Shaping a minibinder for a glyoxalase-family protein

A tyrosine sits on one strand of this target, offering an aromatic ring to pack against and a hydroxyl for hydrogen bonding. The target is a Bacteroidota protein of the glyoxalase/bleomycin resistance protein/dioxygenase superfamily, and its partner is a 68-residue minibinder with an opening loop and two helices.

Target sequence: MYTAKHLSPMIPSYNIKETIDFFISTLSFTAYMNEPGYAILLKDSHMVHILNAGADIGEMEFYLEIDNIDNLWDEIKDKLTGIKVREPFDREYGMREMHIIVPQTKTLLFVGSPSPKLPAP

Starting binder: SNLFDGDMPPEERIRQLRIAVAMLEALRARLRRRLRAAGGNDPDLIRMIEETEALIVRFKAAIEELSQ

The two are predicted to dock like this:
């Protein structure tokens, strides 16, 4: 038996400053550590690591479930200029979510909350 | 504990720095392999390796200081 304490995505970046700025300024993360080549950022109890990895980075995806995706969208949509994003839409598995290419990475971020509509008619 | 508002206990800070060092050491190994494959003369890879090494040194020093 074991207890999980943290689960932290490790996000490689082409340009760590722009990736960090996205998480802090757009998604309201705060920094535990913000060094020129490595950062540890927090939102509530959730931690991400960002490192400056240059051009040798792999693709990854992860899901950030939040309380209300439409509230977040209304809060941040004007900050997403120049960022590749698919605005909130309902998914067949009962989530309402947006999809964001995290700046300067090959990371596709899903951000969503349970759809207010029933999953099936 | 109020770990998530930037008031991380020293023990947790040390653990996160050790994880970060492990990630940076893995990156350094990958960058070194790419530099060898490029014939040892890629200015961007050389610069990135140097930056990565400096950060490893700095984080290890921070771990040592927090452990006192």
């Amino acid at each position: 038996m074991y207890t999980a304490k943290h689960l932290s995505p490790m996000i490689p970046s082409y340009n760590i400053k722009e990736t960090i700025d996205f998480f802090i300024s757009t998604l309201s993360f705060t920094a535990y550590m913000n060094e020129p080549g490595y950062a540890i950022l927090l939102k509530d109890s959730h931690m991400v690591h960002i490192l400056n990895a240059g051009a040798d980075i792999g693709e990854m995806e992860f899901y950030l479930e939040i309380d209300n995706i439409d509230n977040l969208w209304d809060e941040i949509k004007d900050k997403l200029t120049g960022i590749k994003v698919r605005e909130p839409f309902d998914r067949e598995y009962g989530m309402r979510e947006m999809h964001i290419i995290v700046p300067q990475t090959k990371t596709l971020l899903f951000v969503g909350s349970p759809s207010p509509k029933l999953p099936a008619p | 504990s109020n770990l998530f508002d930037g008031d991380m206990p020293p023990e947790e800070r040390i653990r996160q720095l050790r994880i970060a060092v492990a990630m940076l050491e893995a990156l350094r190994a990958r960058l070194r392999r790419r530099l060898r494959a490029a014939g040892g003369n890629d200015p961007d890879l050389i610069r990135m390796i140097e930056e990565t090494e400096a950060l490893i040194v700095r984080f290890k020093a921070a771990i040592e200081e927090l452990s006192q």

Every structure and binding outcome here is computed rather than measured. Each design makes one or more substitutions in the running best, which at first is the starting binder.

1. L3Y changes the binder's loop, Q16M and A20W its first helix, and F59N its second. The starting binder has no reliable placement on the target, so the old residues have no contacts to report. With these substitutions, the binder likely ranks below the running best. Its placement is also uncertain, leaving the drop unexplained.

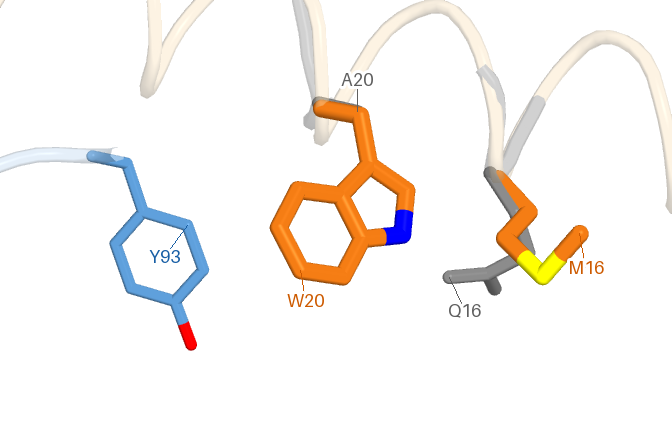
Q16M and A20W near target Y93, with the old binder laid onto the new pose, old side chains gray, new ones orange and target residues blue. Each close-up shows one of several predicted models, with close polar atoms joined by dashes; the discussion ignores those that don't recur across predictions.

2. R13N replaces a long, positive side chain in the first helix, its contacts unknown, with a short, neutral amide. Next to the running best, this variant is predicted to bind better, and it is carried forward. The binder now has a credible pose, with N13 hydrogen bonding to Y32, the target's strand tyrosine. A compact polar group may let the helix settle closer than arginine allows.

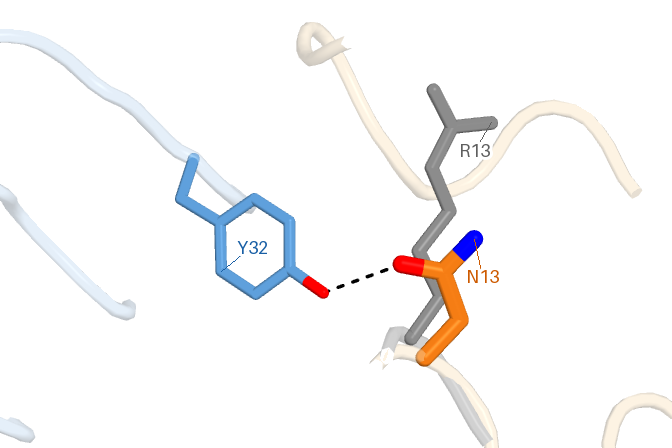
R13N beside target Y32.

3. F4W, Q16F, I19T and M23G come together. Loop residue F4 rests on target Y32 and M33. In the first helix, Q16 lies against target Y32 and M47 and hydrogen bonds to H49, I19 touches that same histidine, and M23 meets target M10 and Y38. Predicted affinity after these changes stands below that of the running best. The pose becomes uncertain, perhaps because some contact residues grow while others shrink.

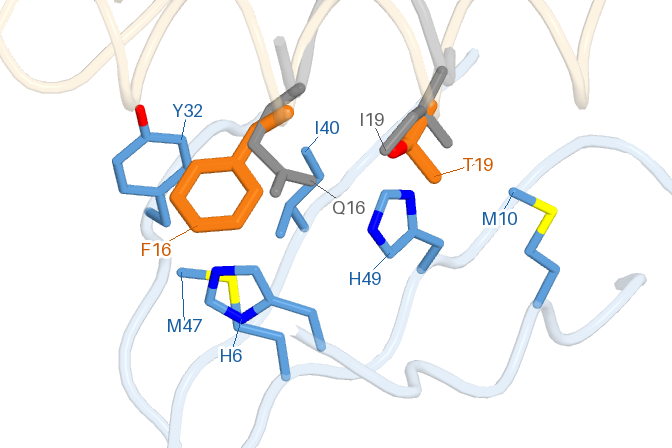
Q16F and I19T among target H6, M10, Y32, I40, M47 and H49.

4. D5E lengthens an acidic loop residue whose backbone hydrogen bonds to the backbone of target Y32. With D5E, the binder likely ranks alongside the running best, which stays unchanged. E5 keeps the bond and adds contact with target A31. A link between backbones plausibly cares little about an extra side-chain carbon.

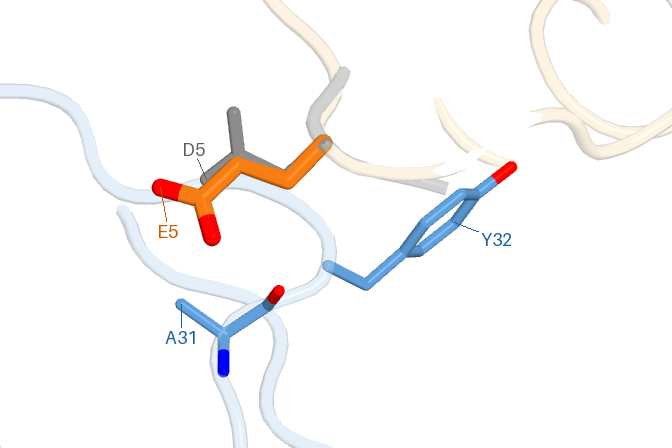
D5E next to target A31 and Y32.

5. M23Y puts an aromatic ring in the first helix, where methionine touches target M10 and Y38. Next to the running best, the M23Y variant is predicted to bind far better, and it takes over. Y23 lies against target M10 and H49 and hydrogen bonds to the backbone of S8. Target H6 also gains packing from binder R15 and a hydrogen bond from Q16. The rigid ring probably fills this spot more fully and helps seat the helix.

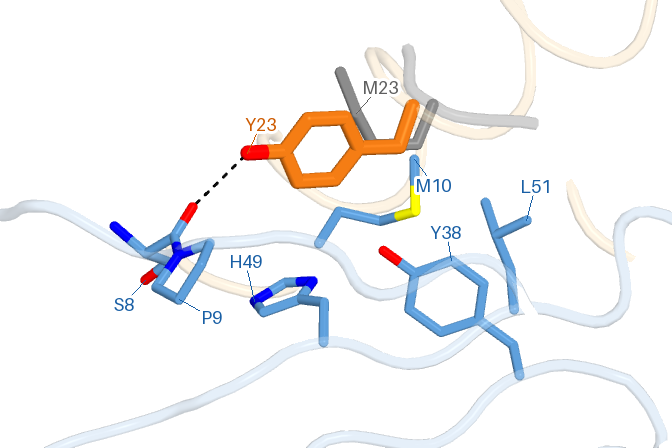
M23Y with target S8, P9, M10, Y38, H49 and L51.

6. D5E and M8R in the loop join Q16L and A20L in the first helix. D5 makes the backbone link to target Y32, M8 leans on that tyrosine, and A20 touches target Y38. Q16 hydrogen bonds to target H6 and H49 while contacting Y32 and M47. Computed affinity after these substitutions stands far below that of the running best, and no dependable pose remains. D5E is harmless alone in design 4, so suspicion falls on the lost amide, the new positive charge or crowding at position 20.

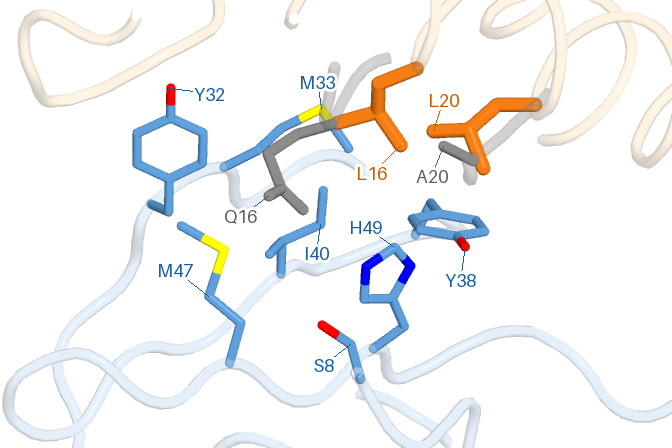
Q16L and A20L facing target residues including Y32, Y38, M47 and H49.

7. L3H and F4Y alter the loop, and Q16L and I19Q the first helix. L3 contacts target M33 and E35, F4 covers target Y32 and M33, Q16 bridges target H6 and H49, and I19 rests on H49. With this set, the binder likely ranks far below the running best. L16 still touches target Y32 and M47, but its side chain cannot hydrogen bond. The other new residues only graze the surface, and D5 loses its backbone link. Polar and oily groups may now each be misplaced.

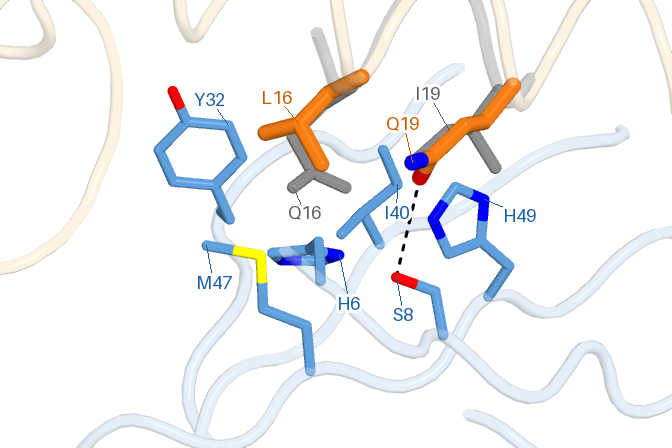
Q16L and I19Q near target H6, S8, Y32, I40, M47 and H49.

8. R58K exchanges positive residues in the second helix, where arginine forms a salt bridge with target E35. Next to the running best, the R58K variant is expected to bind about equally well, and R58 stays. Lysine makes the same bridge, suggesting that the charge matters more than the group carrying it.

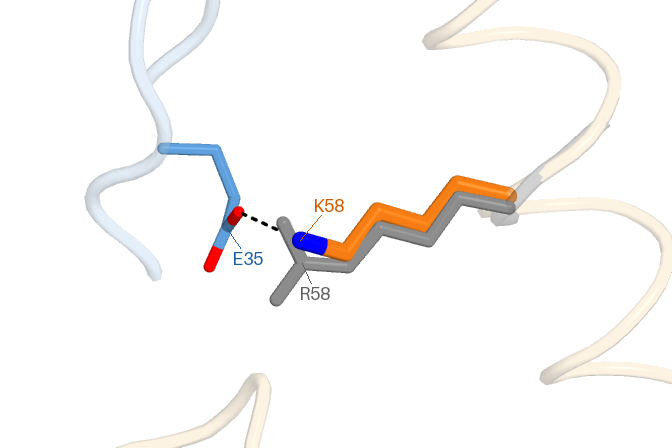
R58K opposite target E35.

9. F59I removes a second-helix ring that lies on target M33 and Y38. Modelled affinity after F59I stands below that of the running best. Isoleucine only brushes M33 and no longer reaches Y38. Being hydrophobic seems insufficient here without the reach and flat face of phenylalanine.

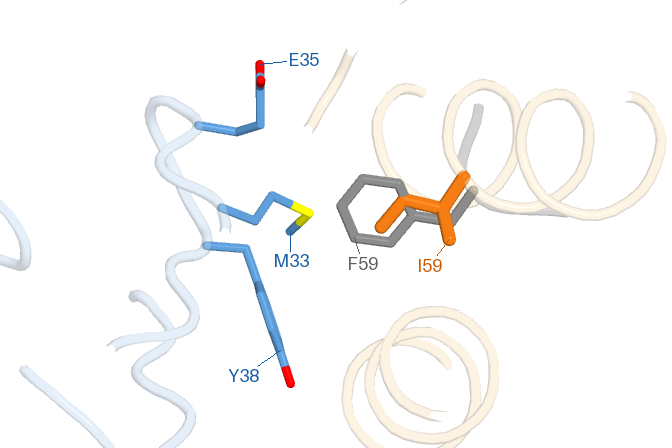
F59I beside target M33, E35 and Y38.

10. Y23A cuts back the first-helix tyrosine that contacts target M10 and H49 and bonds to the S8 backbone. With Y23A, the binder likely ranks far below the running best. Alanine touches only target Y38, and binder R15 and Q16 lose their hold on target H6. Farther along, binder L31 meets target G54, while R34 shifts its packing from target D56 to A55. Removing the ring apparently changes how the whole helix sits.

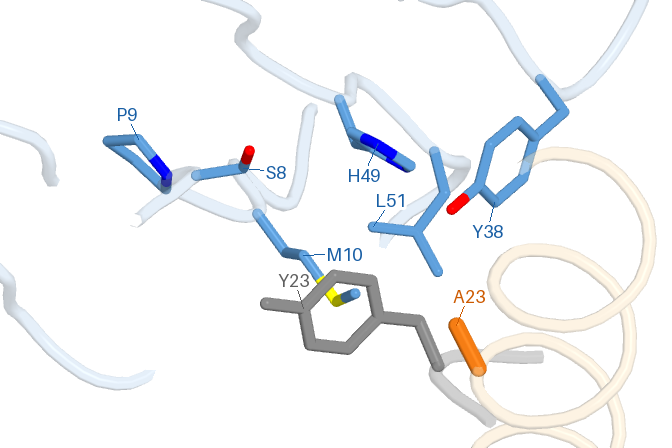
Y23A with target S8, P9, M10, Y38, H49 and L51.

11. L55A shortens a second-helix leucine that sits against target G37. Next to the running best, this variant is predicted to bind far worse, and it cannot be placed reliably. Glycine has no side chain, so the binder probably has to supply the bulk to close this gap, and a methyl group falls short.

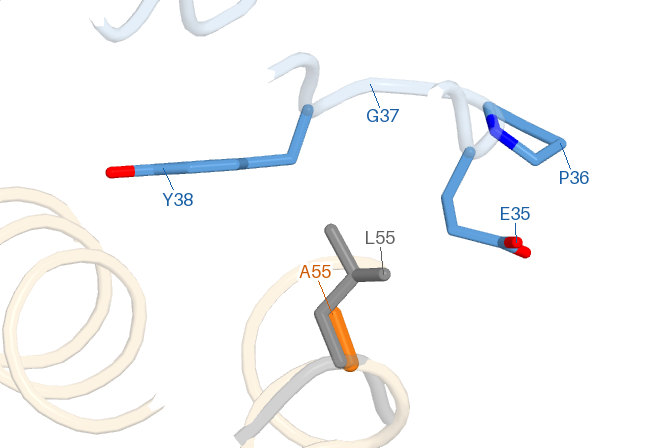
L55A laid onto the earlier design's pose, near target E35, P36, G37 and Y38.

12. F4I and G6Q in the loop accompany E12K and L17A in the first helix. F4 contacts target Y32 and M33, E12 also leans on Y32, L17 skims M33, and G6 has no consistent partner. Predicted affinity after these changes stands far below that of the running best. I4, Q6 and A17 make no lasting contact, and D5 loses its backbone link. New hydrogen bonds, a backbone one between K12 and target Y32 and another between binder S1 and target E35, do not compensate. A displaced loop is a plausible cause, though no substitution is isolated.

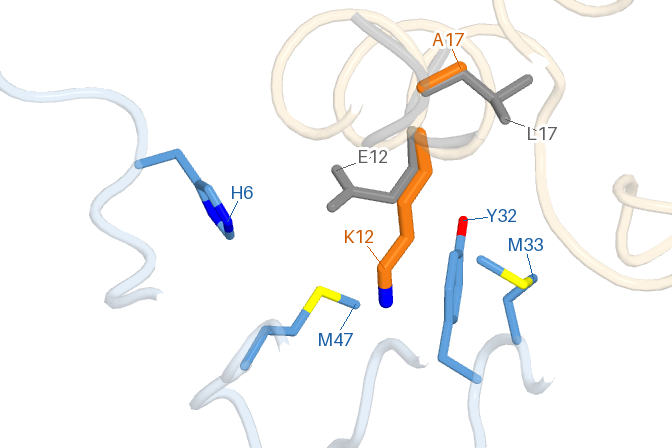
E12K and L17A with target H6, Y32, M33 and M47.

13. D5E and M8Y change the loop, I19N the first helix and M48H the second. D5 and M8 both engage target Y32, I19 touches target H49, and M48 lies on target A53 and G54. With these substitutions, the binder likely ranks above the running best, and all four are kept. H48 hydrogen bonds to the backbone of target N52 and nestles against N52 and A53. E5 retains its backbone link while touching target A31 and Y32, Y8 rests on Y32, and N19 makes only glancing contacts. Binder L24 now reaches target L51, although Y23 lets go of target S8 and H49. The histidine's bond may help, but the credit belongs to the group.

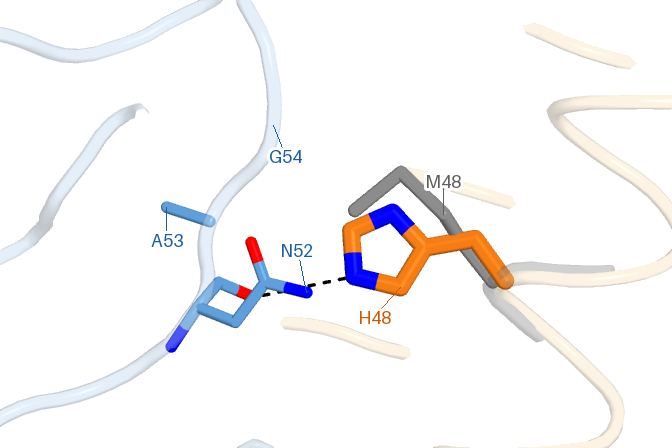
M48H against target N52, A53 and G54.

14. L3V and Y8Q in the loop come with N19L and R34M in the first helix. L3 touches target M33 and E35, Y8 meets target Y32, N19 is scarcely engaged, and R34 forms a salt bridge with target D56. Next to the running best, this variant is predicted to bind worse. Each new residue keeps the same neighbours, but neutral M34 cannot form the bridge, and binder L24 slips off target L51. The lost charge pair is a reasonable suspect, though the smaller loop residues may contribute.

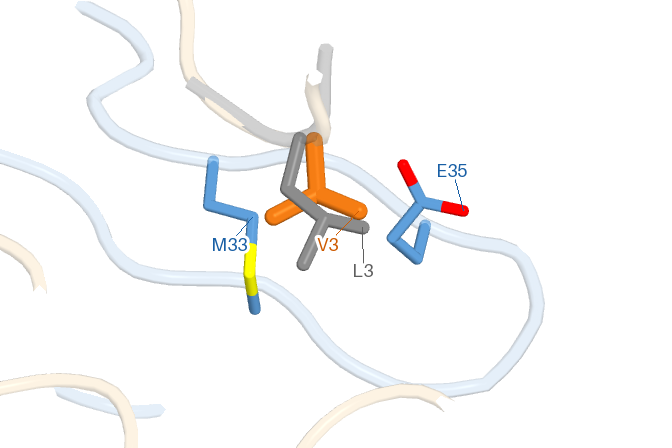
L3V beside target M33 and E35.

15. E12I, Q16W, Y23W and L24M all lie in the first helix. E12 touches target Y32, Q16 bonds to target H6 and H49, Y23 sits on target M10, and L24 spans target Y38 and L51. Computed affinity after this set stands far below that of the running best. Both tryptophans make broad contact, but W16 lacks the histidine bonds, I12 merely grazes target H6, and M24 misses L51. Binder N13 also loses its backbone bond with target Y32. The large rings may wedge the helix out of position.

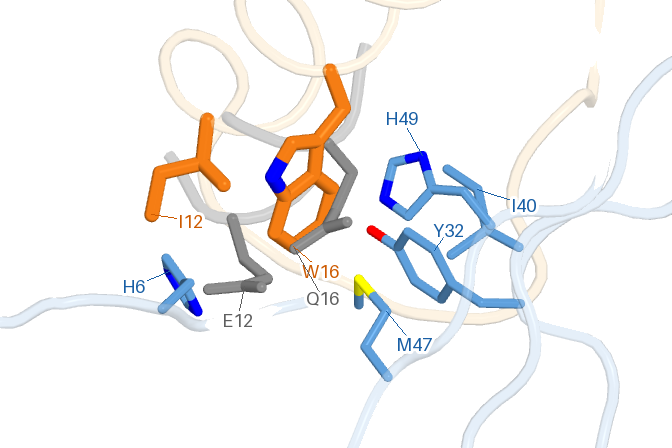
Q16W and E12I among target H6, Y32, I40, M47 and H49.

16. L24Q places an amide in the first helix where leucine contacts target Y38 and L51. With L24Q, the binder likely ranks below the running best. Q24 keeps only Y38, and binder L27, L55 and F59 lose contact with target L51, G37 and E35, respectively. Leucine seems to suit this oily patch and to help position both helices.

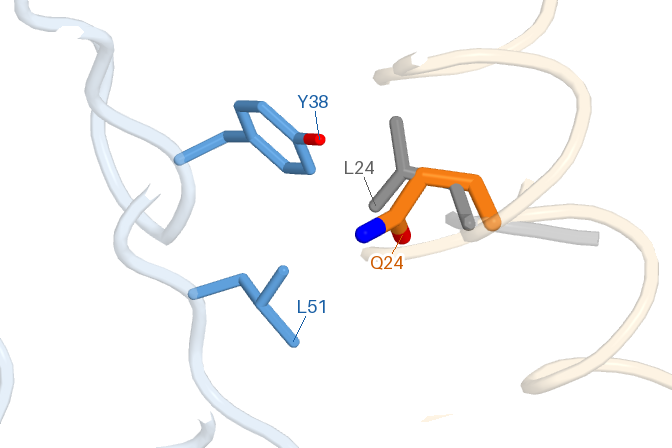
L24Q near target Y38 and L51.

17. Y8H swaps rings at a loop position resting on target Y32. Predicted affinity after Y8H stands about level with that of the running best, so Y8 stays. H8 holds the same contact, and binder Y23 regains target H49. This position appears able to use either ring.

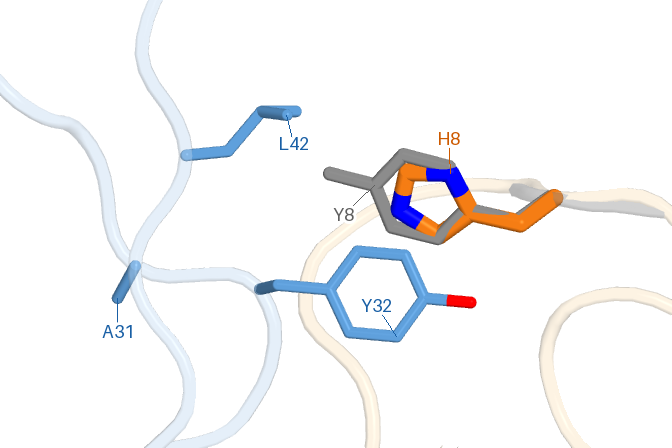
Y8H with target A31, Y32 and L42.

The best overall is design 13, which carries D5E, M8Y, R13N, I19N, M23Y and M48H. It is predicted to bind far better than the starting binder, with a confidently modelled interface.

Final binder: SNLFEGDYPPEENIRQLRNAVAYLEALRARLRRRLRAAGGNDPDLIRHIEETEALIVRFKAAIEELSQ

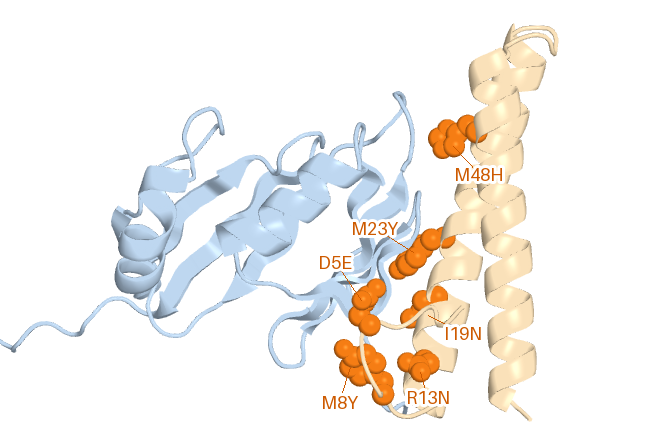
The final complex, with the target pale blue, the binder pale orange and side chains that differ from the start as orange spheres.

The predictions favor a binder that surrounds target Y32, using asparagine at position 13, phenylalanine at 4 and a backbone hydrogen bond from 5. Along the first helix they favor glutamine at 16 for the target's histidines, tyrosine at 23 against target M10, and leucine at 24 over target Y38 and L51. The second helix does best with leucine at 55 covering target G37 and phenylalanine at 59 on target M33 and Y38. Positive residues at 34 and 58 pair with target D56 and E35, and histidine at 48 meets the backbone of target N52. The evidence for positions 4, 16, 34 and 48 comes only from combined substitutions, so it is less firm.

The predictions tolerate either acid at 5, tyrosine or histidine at 8, and arginine or lysine at 58. They argue against arginine at 13, alanine at 23 or 55, glutamine at 24 and isoleucine at 59. They also disfavor combinations that pull the loop off its backbone link, make position 16 hydrophobic or load the first helix with tryptophan.